# A nanobody against TsaE, swap by swap

Our target is the tRNA threonylcarbamoyladenosine biosynthesis protein TsaE from an Actinomycetes bacterium.

Target sequence: MNTTMSFRTTSLGETHAFGEAVSELMNPGMTIVLVGGLGAGKTAFTQGVAKGLGIESRVTSPTFTMVATYDVDGRRGIRTLLHADLYRVGSGIEADDLAIGELVEEGAVAMVEWGDVAPDVLGGDQVFVHIETGSEDDERIFHFVDTDDIFNGGLISAAFERWGQS

Starting nanobody: QVQLVESGGGLVQVGGSLRLSCVVSGSIFSNSWVGWYRQAPGKRREMVADILPDGIPIYAGSVKGRFTISRDNAKKTSYLQMNNVKPEDTGVYYCRLIYKRQYWGQGTQVTVSS

Folding the sequences together gives this model.
């Protein structure tokens, strides 16, 4: 079983569409840890996921507030999208004080930008998504590291046909 | 129990090369995501390079083309080859391993002298 799957997008619109497609594979209790530099596409991918969950509100990174929550209607038992940005977090204790894991245990799905600084305290069924810029300005490559098969390899493989890298 | 031991740090001249090693004890290495991070005094720890379980490398923009990350699953070791080093590469380099949770080494100092 391949624990790493890679997907390529070539525009902001395609990144949004990719995030929307990934949202269809999500269940309550999932924590998506987003890794990548500034401008890599973490927020754009999250905007796509939020759209797929039916969120009409403007989704922006909560860099200063650290956590934002959005109500989700009637999707696979998901009640809340939690969007977090740990860029400004200085320690694991600070991250733990945000109580992200508690919300995920209550049925949220979490999208955690810079979450690799403190994954131990984030809780949930975790998948890491490493985003890198490609050679073109809007090109993005998304590496999903899903060692516990949280997405069920079959569902991820369906998205691979449209965005996967050979 | 999982332990990560970095080695290979030291003093290197601007434009020079250095190779860091991270030896991992325990059985989880071949399924793990391994990376190298660095921290200069007064700055936050930043990603330098990651290598995924399948061997796909990912680099920070600041080191792309100069550094090479690799892994040897038989030796349970990740390497960071640092070429054409610059003063801004100075810092403590940490090995990180992710398998269900994260593990860190104690770090190895790299100092780039002019």
């Amino acid at each position: 079983m391949n624990t790493t799957m890679s997907f390529r997008t070539t525009s902001l619109g395609e990144t949004h569409a990719f995030g929307e497609a990934v949202s269809e594979l999500m269940n309550p209790g999932m924590t998506i840890v987003l890794v990548g530099g500034l401008g890599a596409g973490k927020t754009a991918f999250t905007q796509g996921v939020a759209k797929g969950l039916g969120i009409e509100s403007r989704v922006t990174s909560p860099t200063f507030t650290m956590v934002a929550t959005y109500d989700v209607d009637g999707r696979r038992g998901i009640r809340t999208l939690l969007h977090a940005d740990l860029y400004r977090v200085g320690s694991g204790i600070e991250a733990d004080d945000l109580a992200i894991g508690e919300l995920v245990e209550e049925g949220a799905v979490a999208m955690v930008e810079w979450g690799d600084v403190a994954p131990d305290v984030l809780g949930g069924d975790q998948v890491f998504v490493h985003i890198e810029t490609g050679s073109e300005d809007d090109e993005r490559i998304f590496h999903f590291v899903d060692t516990d098969d949280i997405f069920n390899g079959g569902l991820i493989s369906a998205a691979f046909e449209r965005w996967g890298q050979s | 129990q999982v332990q990560l031991v970095e080695s290979g740090g030291g003093l290197v001249q601007v434009g020079g090369s250095l190779r860091l090693s991270c030896v991992v004890s325990g059985s989880i290495f071949s399924n793990s995501w391994v990376g190298w991070y660095r921290q200069a005094p007064g700055k936050r720890r930043e990603m330098v390079a990651d290598i995924l379980p399948d061997g796909i490398p990912i680099y920070a923009g600041s080191v792309k083309g100069r550094f090479t990350i690799s892994r040897d699953n038989a030796k349970k070791t990740s390497y960071l080859q640092m070429n054409n080093v610059k003063p801004e590469d100075t810092g403590v380099y940490y090995c990180r391993l992710i398998y269900k949770r994260q593990y860190w080494g104690q770090g190895t100092q790299v100092t780039v002298s002019s």

The site centers on target strands carrying the greasy Phe128 and Val145, along with His130 and His143. Around them lie Thr4, a helical stretch with Asp116 and Pro119, and a loop with Thr147 and Asp148.

Structures and outcomes here are all computed, not measured, with each binding change reflecting how a model rates the predicted interface. Each mutant is compared with the parent, our best design so far. Swapped residues are always the nanobody's, and the residues they touch are the target's. Numbering is sequential along each chain, without an antibody scheme.

## CDR1 and the tip of CDR3

We begin with glutamine in place of Asn31 and valine in place of Trp33. Asn31 grazes Thr147, while Trp33 lies across Val35, Phe128, His130 and Val145. The mutant is predicted to bind more tightly and becomes the parent. Gln31 still only grazes Thr147, Val33 keeps His130 and Val145, and the nanobody's Leu52 now reaches His130. A smaller side chain may let its neighbors settle closer.

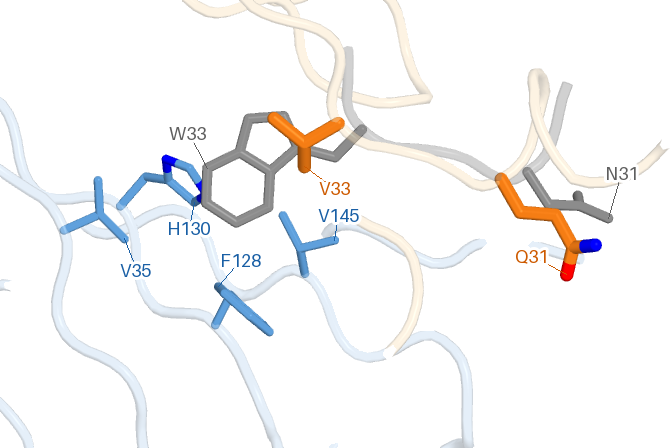
Valine in place of Trp33 and glutamine in place of Asn31 near target Phe128, His130 and Val145, with old side chains gray, new ones orange and target residues blue. Only one of the repeated predictions is pictured each time, with dashes for its possible hydrogen bonds; some don't hold up in repeat predictions, and the text doesn't count them.

Now take threonine in place of Ile98, which rests on Phe128, and histidine in place of Tyr99, which rests on Thr147. This mutant ranks far lower, and the model cannot dock it convincingly. Threonine may be too small and polar to cover the phenyl ring.

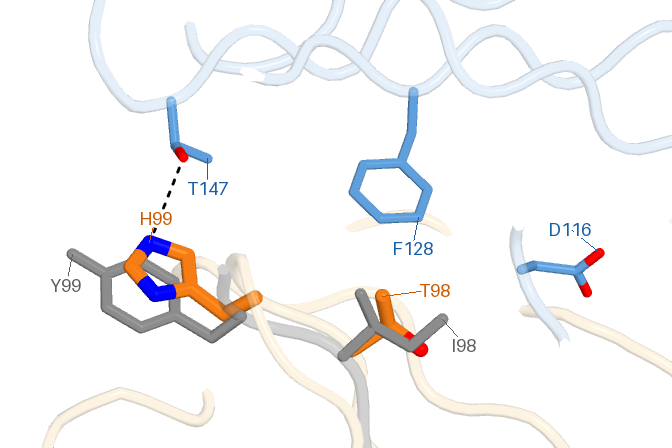
Threonine in place of Ile98 and histidine in place of Tyr99, with target Asp116, Phe128 and Thr147.

Next comes glutamate in place of Val33, which touches His130 and Val145, with lysine in place of Tyr99, against Thr147. The pair is computed to be favorable, and both carry forward. Glu33 hydrogen-bonds to His130 and lies against Phe128, while Lys99 hydrogen-bonds to Thr147 and forms a salt bridge with Asp148. Each seems to find a complementary polar partner, though we cannot divide the credit.

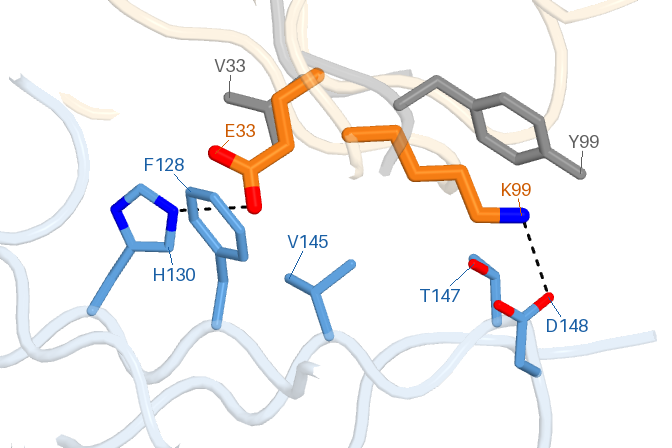
Glutamate in place of Val33 and lysine in place of Tyr99, with target Phe128, His130, Thr147 and Asp148.

## Across the strands and the helix

Pro53 sits on Val145 and Thr147, and Lys100 shares a backbone hydrogen bond with Asp120. With isoleucine in place of Pro53 and arginine in place of Lys100, the design is expected to be a much weaker binder. Ile53 merely brushes Thr3 and Thr147. Arg100 pairs with Asp148, but Lys99 loses both its polar links, so the new salt bridge probably just replaces an existing one.

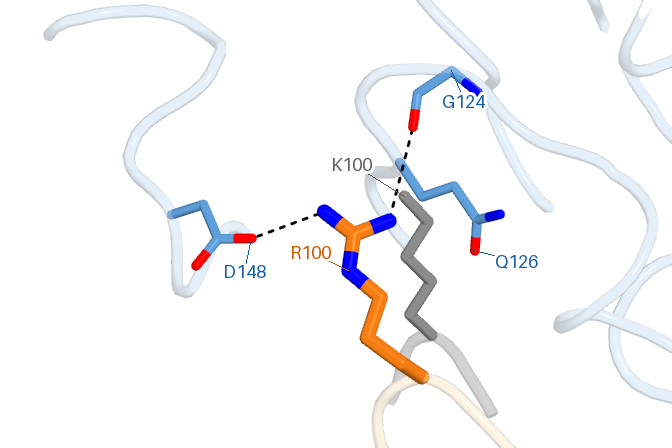
Arginine in place of Lys100, with target Gly124, Gln126 and Asp148.

What about asparagine in place of Glu33, the partner of His130, and lysine in place of Pro53, over Val145 and Thr147? Binding is predicted to be far weaker, with no reliable pose. Asparagine may fall short of the histidine, and lysine puts a charge over a greasy spot.

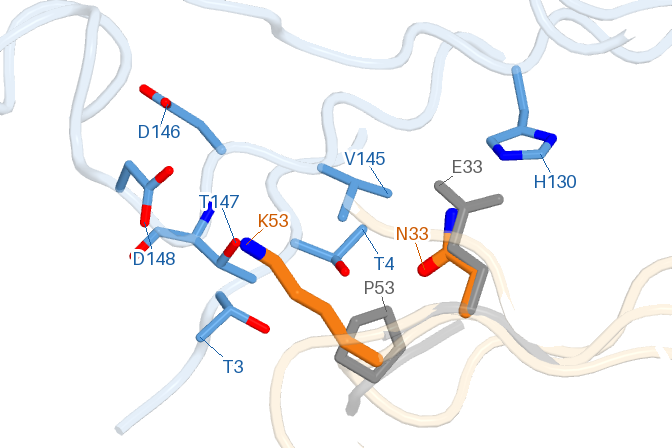
Asparagine in place of Glu33 and lysine in place of Pro53, laid onto the parent's pose near target His130, Val145 and Thr147.

Ile58 lies against His130 and Glu132, and Arg96 forms a salt bridge with Asp116. Lysine in place of Ile58 with asparagine in place of Arg96 is computed to be strongly unfavorable. No trustworthy complex emerges. Neutral asparagine cannot keep the salt bridge, which may be part of the cost.

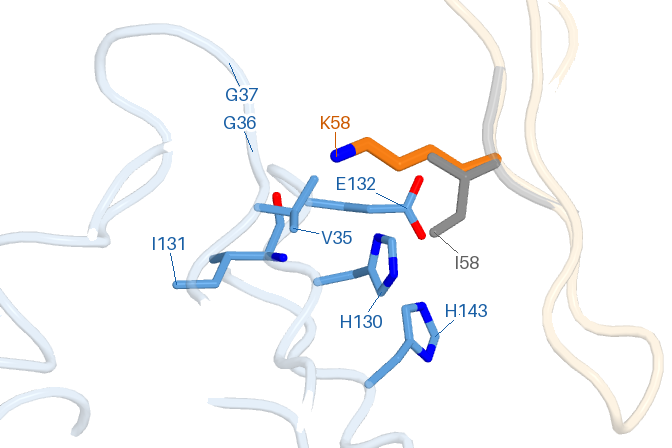
Lysine in place of Ile58, laid onto the parent's pose near target His130, Glu132 and His143.

Here we have phenylalanine in place of Ile98 and lysine in place of Gln102. Ile98 fits among Asp116, Pro119 and Phe128, while Gln102 touches Pro119 and hydrogen-bonds to the Val117 backbone. The mutant ranks much lower, its placement uncertain. The ring may crowd that nook, and lysine may not reproduce the amide's bond.

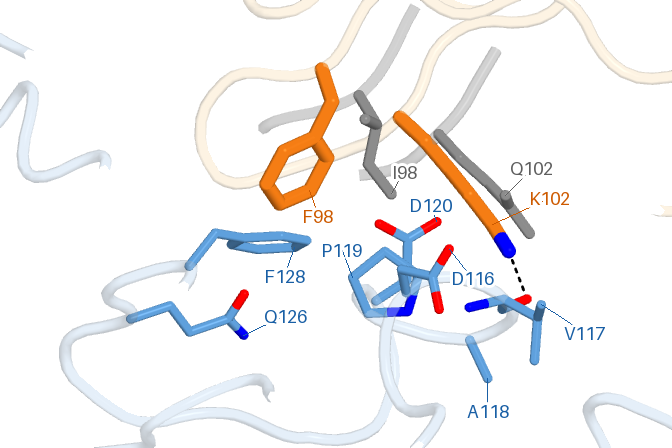
Phenylalanine in place of Ile98 and lysine in place of Gln102, with target Asp116, Val117, Pro119 and Phe128.

Consider phenylalanine in place of Glu33, bonded to His130, and glycine in place of Leu52, which covers His130, His143 and Val145. We expect a far weaker binder from the prediction, which settles on no dependable pose. One swap removes a hydrogen-bonding group and the other a whole side chain, plausibly undermining the center of the interface.

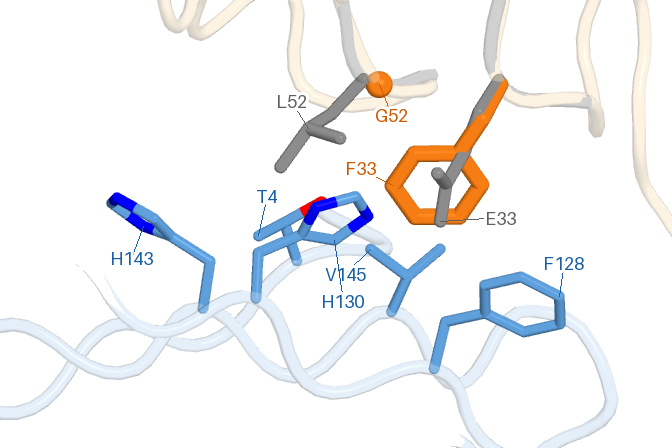
Phenylalanine in place of Glu33 and glycine in place of Leu52, laid onto the parent's pose near target Phe128, His130, His143 and Val145.

## Along CDR2 and its neighbors

Asp54 and Ile56 both touch Thr4, the aspartate through a hydrogen bond. Leucine in place of each is computed to be highly unfavorable, and the docking is unreliable. Leucine's side chain cannot hydrogen-bond, and its bulk may suit this edge poorly.

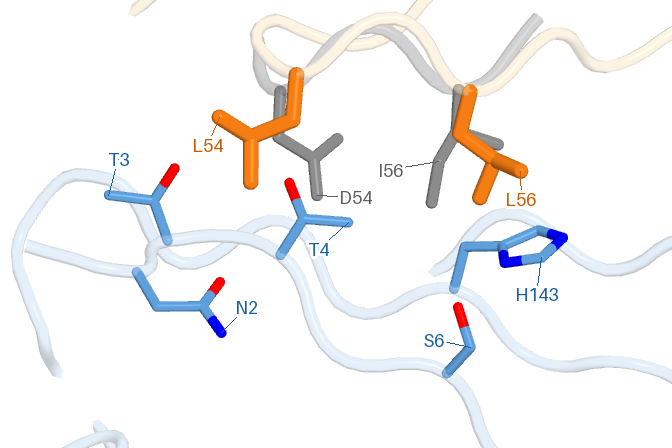
Leucine in place of both Asp54 and Ile56, with target Thr3, Thr4 and His143.

Then we have glutamate in place of Asp54, beside Thr4, and tyrosine in place of Lys99, which bonds to Thr147 and Asp148. This one is predicted to bind much more weakly. Glu54 keeps the hydrogen bond, but Tyr99 only leans on Thr147, and the nanobody's Pro53, Ile56 and Ile98 lose some packing. The missing salt bridge is a likely contributor.

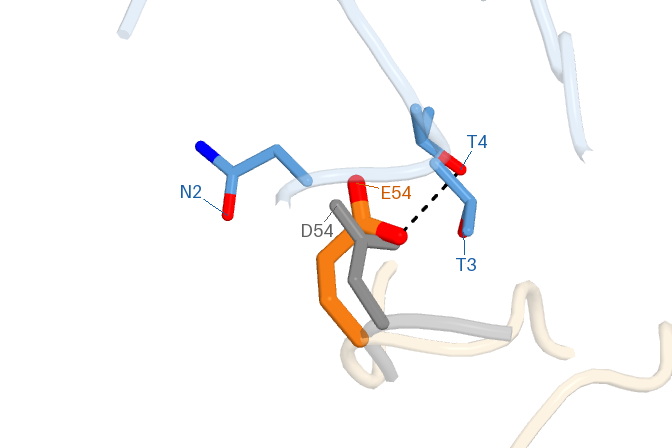
Glutamate in place of Asp54, with target Asn2, Thr3 and Thr4.

Lysine in place of Pro53 returns, now with leucine in place of Ile58. The old residues touch Val145 and Thr147, and His130 and Glu132, respectively. The design ranks far lower and lacks a credible pose. Both Lys53 mutants fare this way, which casts suspicion on the lysine without clearing the leucine.

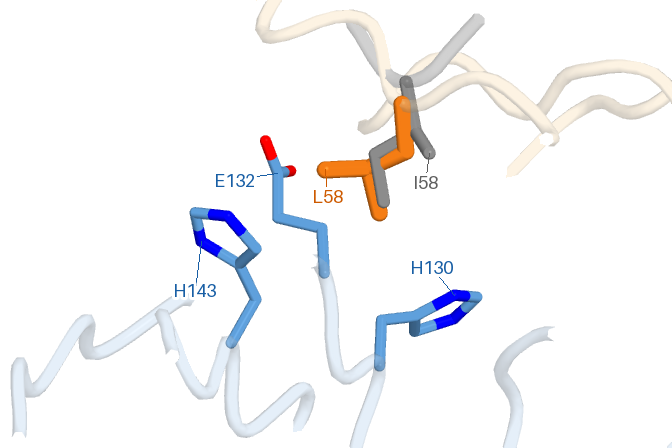
Leucine in place of Ile58, with target His130, Glu132 and His143.

Now try asparagine in place of Leu52, over His130, His143 and Val145, and methionine in place of Ile98, among Asp116, Pro119 and Phe128. The computed effect is sharply unfavorable, leaving the binding mode unresolved. Compact, branched hydrocarbons may fit these spots better than an amide or a flexible chain.

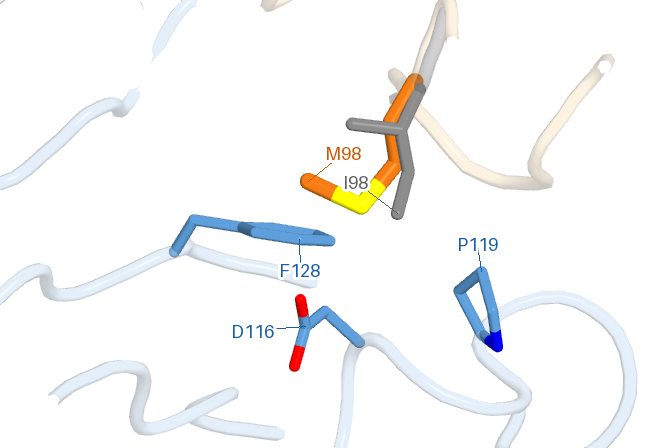
Methionine in place of Ile98, laid onto the parent's pose near target Asp116, Pro119 and Phe128.

Suppose we put tyrosine in place of both Leu52, on the histidines and Val145, and Asp54, on Thr4. Predicted binding is far weaker, and the model finds no convincing fit. Two large rings may overfill this turn.

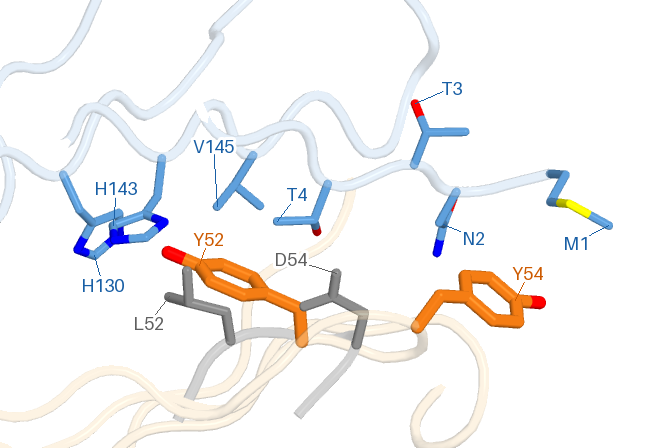
Tyrosine in place of both Leu52 and Asp54, with target Thr4, His130, His143 and Val145.

Serine in place of Leu52, at that same patch, comes with glutamine in place of Ile56, which touches Thr4. The mutant is expected to be a much weaker binder, again without a secure pose. Both swaps give up hydrophobic surface that presumably helps seat CDR2.

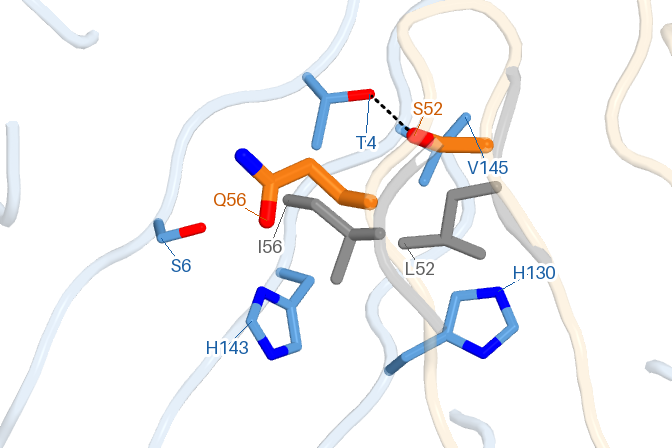
Serine in place of Leu52 and glutamine in place of Ile56, with target Thr4, His130, His143 and Val145.

## Around His130 and the target's N-terminus

Gln31 skims Thr147, and Glu33 touches Phe128 and bonds to His130. With asparagine in place of Gln31 and methionine in place of Glu33, the design ranks much lower. Asn31 meets Thr3, and Met33 covers Phe128, His130 and Val145, but the hydrogen bond is gone and CDR2 loosens its hold on Thr4 and Thr147. Packing alone apparently does not replace the carboxylate.

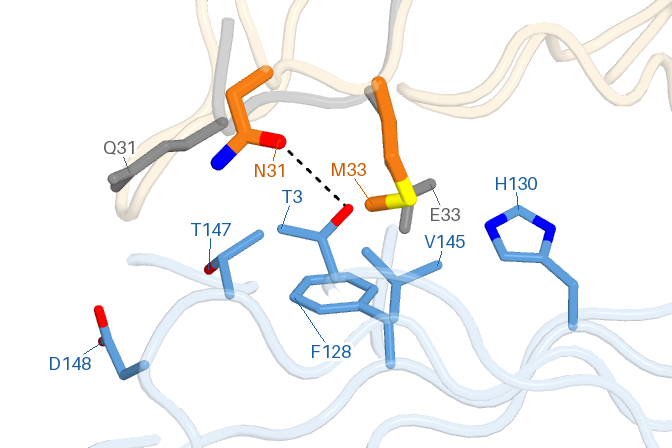
Asparagine in place of Gln31 and methionine in place of Glu33, with target Thr3, Phe128, His130 and Val145.

Next is glycine in place of Asp54 and valine in place of Ile56, both contacts of Thr4. This mutant is predicted to bind more tightly and becomes the parent. The backbones of Gly54 and Pro53 hydrogen-bond to Thr3 and Thr4, respectively, and Val56 touches Thr4 and His143. Less bulk probably lets the loop's main chain approach the target.

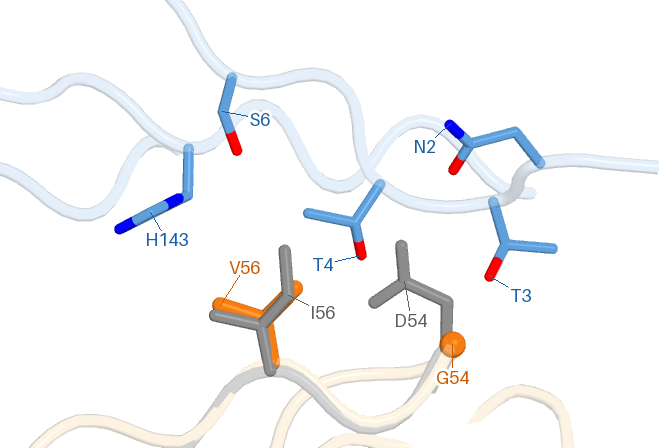
Glycine in place of Asp54 and valine in place of Ile56, with target Thr3, Thr4 and His143.

On this parent, we try asparagine in place of Glu33, bonded to His130, and tyrosine in place of Lys99, paired with Asp148. The combination is computed to be very unfavorable, with no well-defined complex. Removing both charged partners is the likely reason.

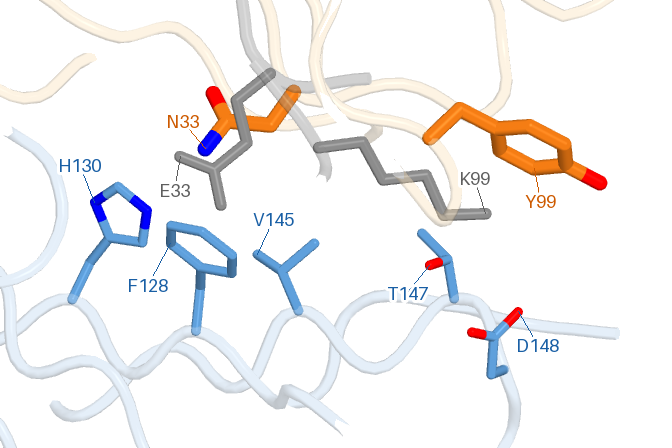
Asparagine in place of Glu33 and tyrosine in place of Lys99, with target Phe128, His130, Thr147 and Asp148.

Take tyrosine in place of Leu52, over His130, His143 and Val145, with valine in place of Arg101, which hardly reaches Pro119 and Asp120. The mutant ranks far lower and cannot be placed with confidence. Since Arg101 makes so little contact, crowding by tyrosine is the more natural suspect.

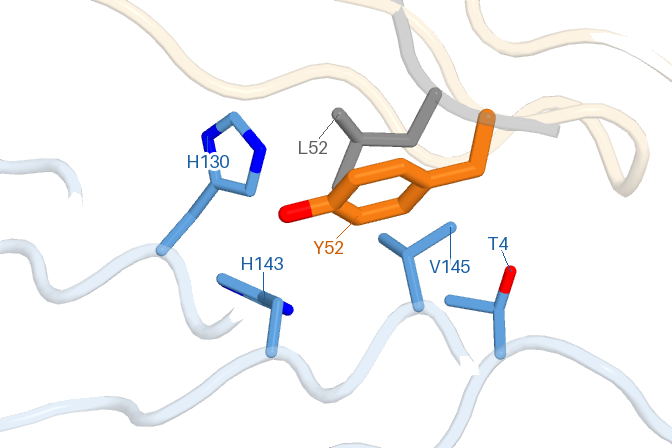
Tyrosine in place of Leu52, with target Thr4, His130, His143 and Val145.

## What this surface asks for

The best design carries Gln31, Glu33, Gly54, Val56 and Lys99. It ranks far higher than the start, and its interface is predicted with confidence.

Final nanobody: QVQLVESGGGLVQVGGSLRLSCVVSGSIFSQSEVGWYRQAPGKRREMVADILPGGVPIYAGSVKGRFTISRDNAKKTSYLQMNNVKPEDTGVYYCRLIKKRQYWGQGTQVTVSS

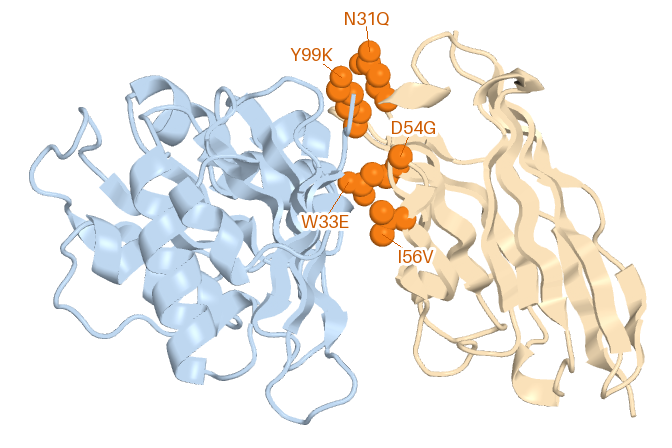
The whole final complex, with the target pale blue, the nanobody pale orange and side chains that differ from the start as orange spheres.

Swaps always come in pairs here, so single-position lessons remain inferences. The predictions favor a center of modest hydrophobic side chains: the nanobody's Leu52 and Ile58 on the target's histidines, Pro53 over Val145, and Ile98 between Pro119 and Phe128. They also favor matched polar partners, with Glu33 for the target's His130, Lys99 for Asp148, Arg96 for Asp116 and Gln102 for the Val117 backbone. Near the target's Thr3 and Thr4, they favor small residues, Gly54 and Val56, that leave room for backbone hydrogen bonds.

They argue against rings or small and polar residues at nanobody position 52, replacing Pro53 or Ile98, adding bulk at 54, and giving up the charges at 33, 96 and 99.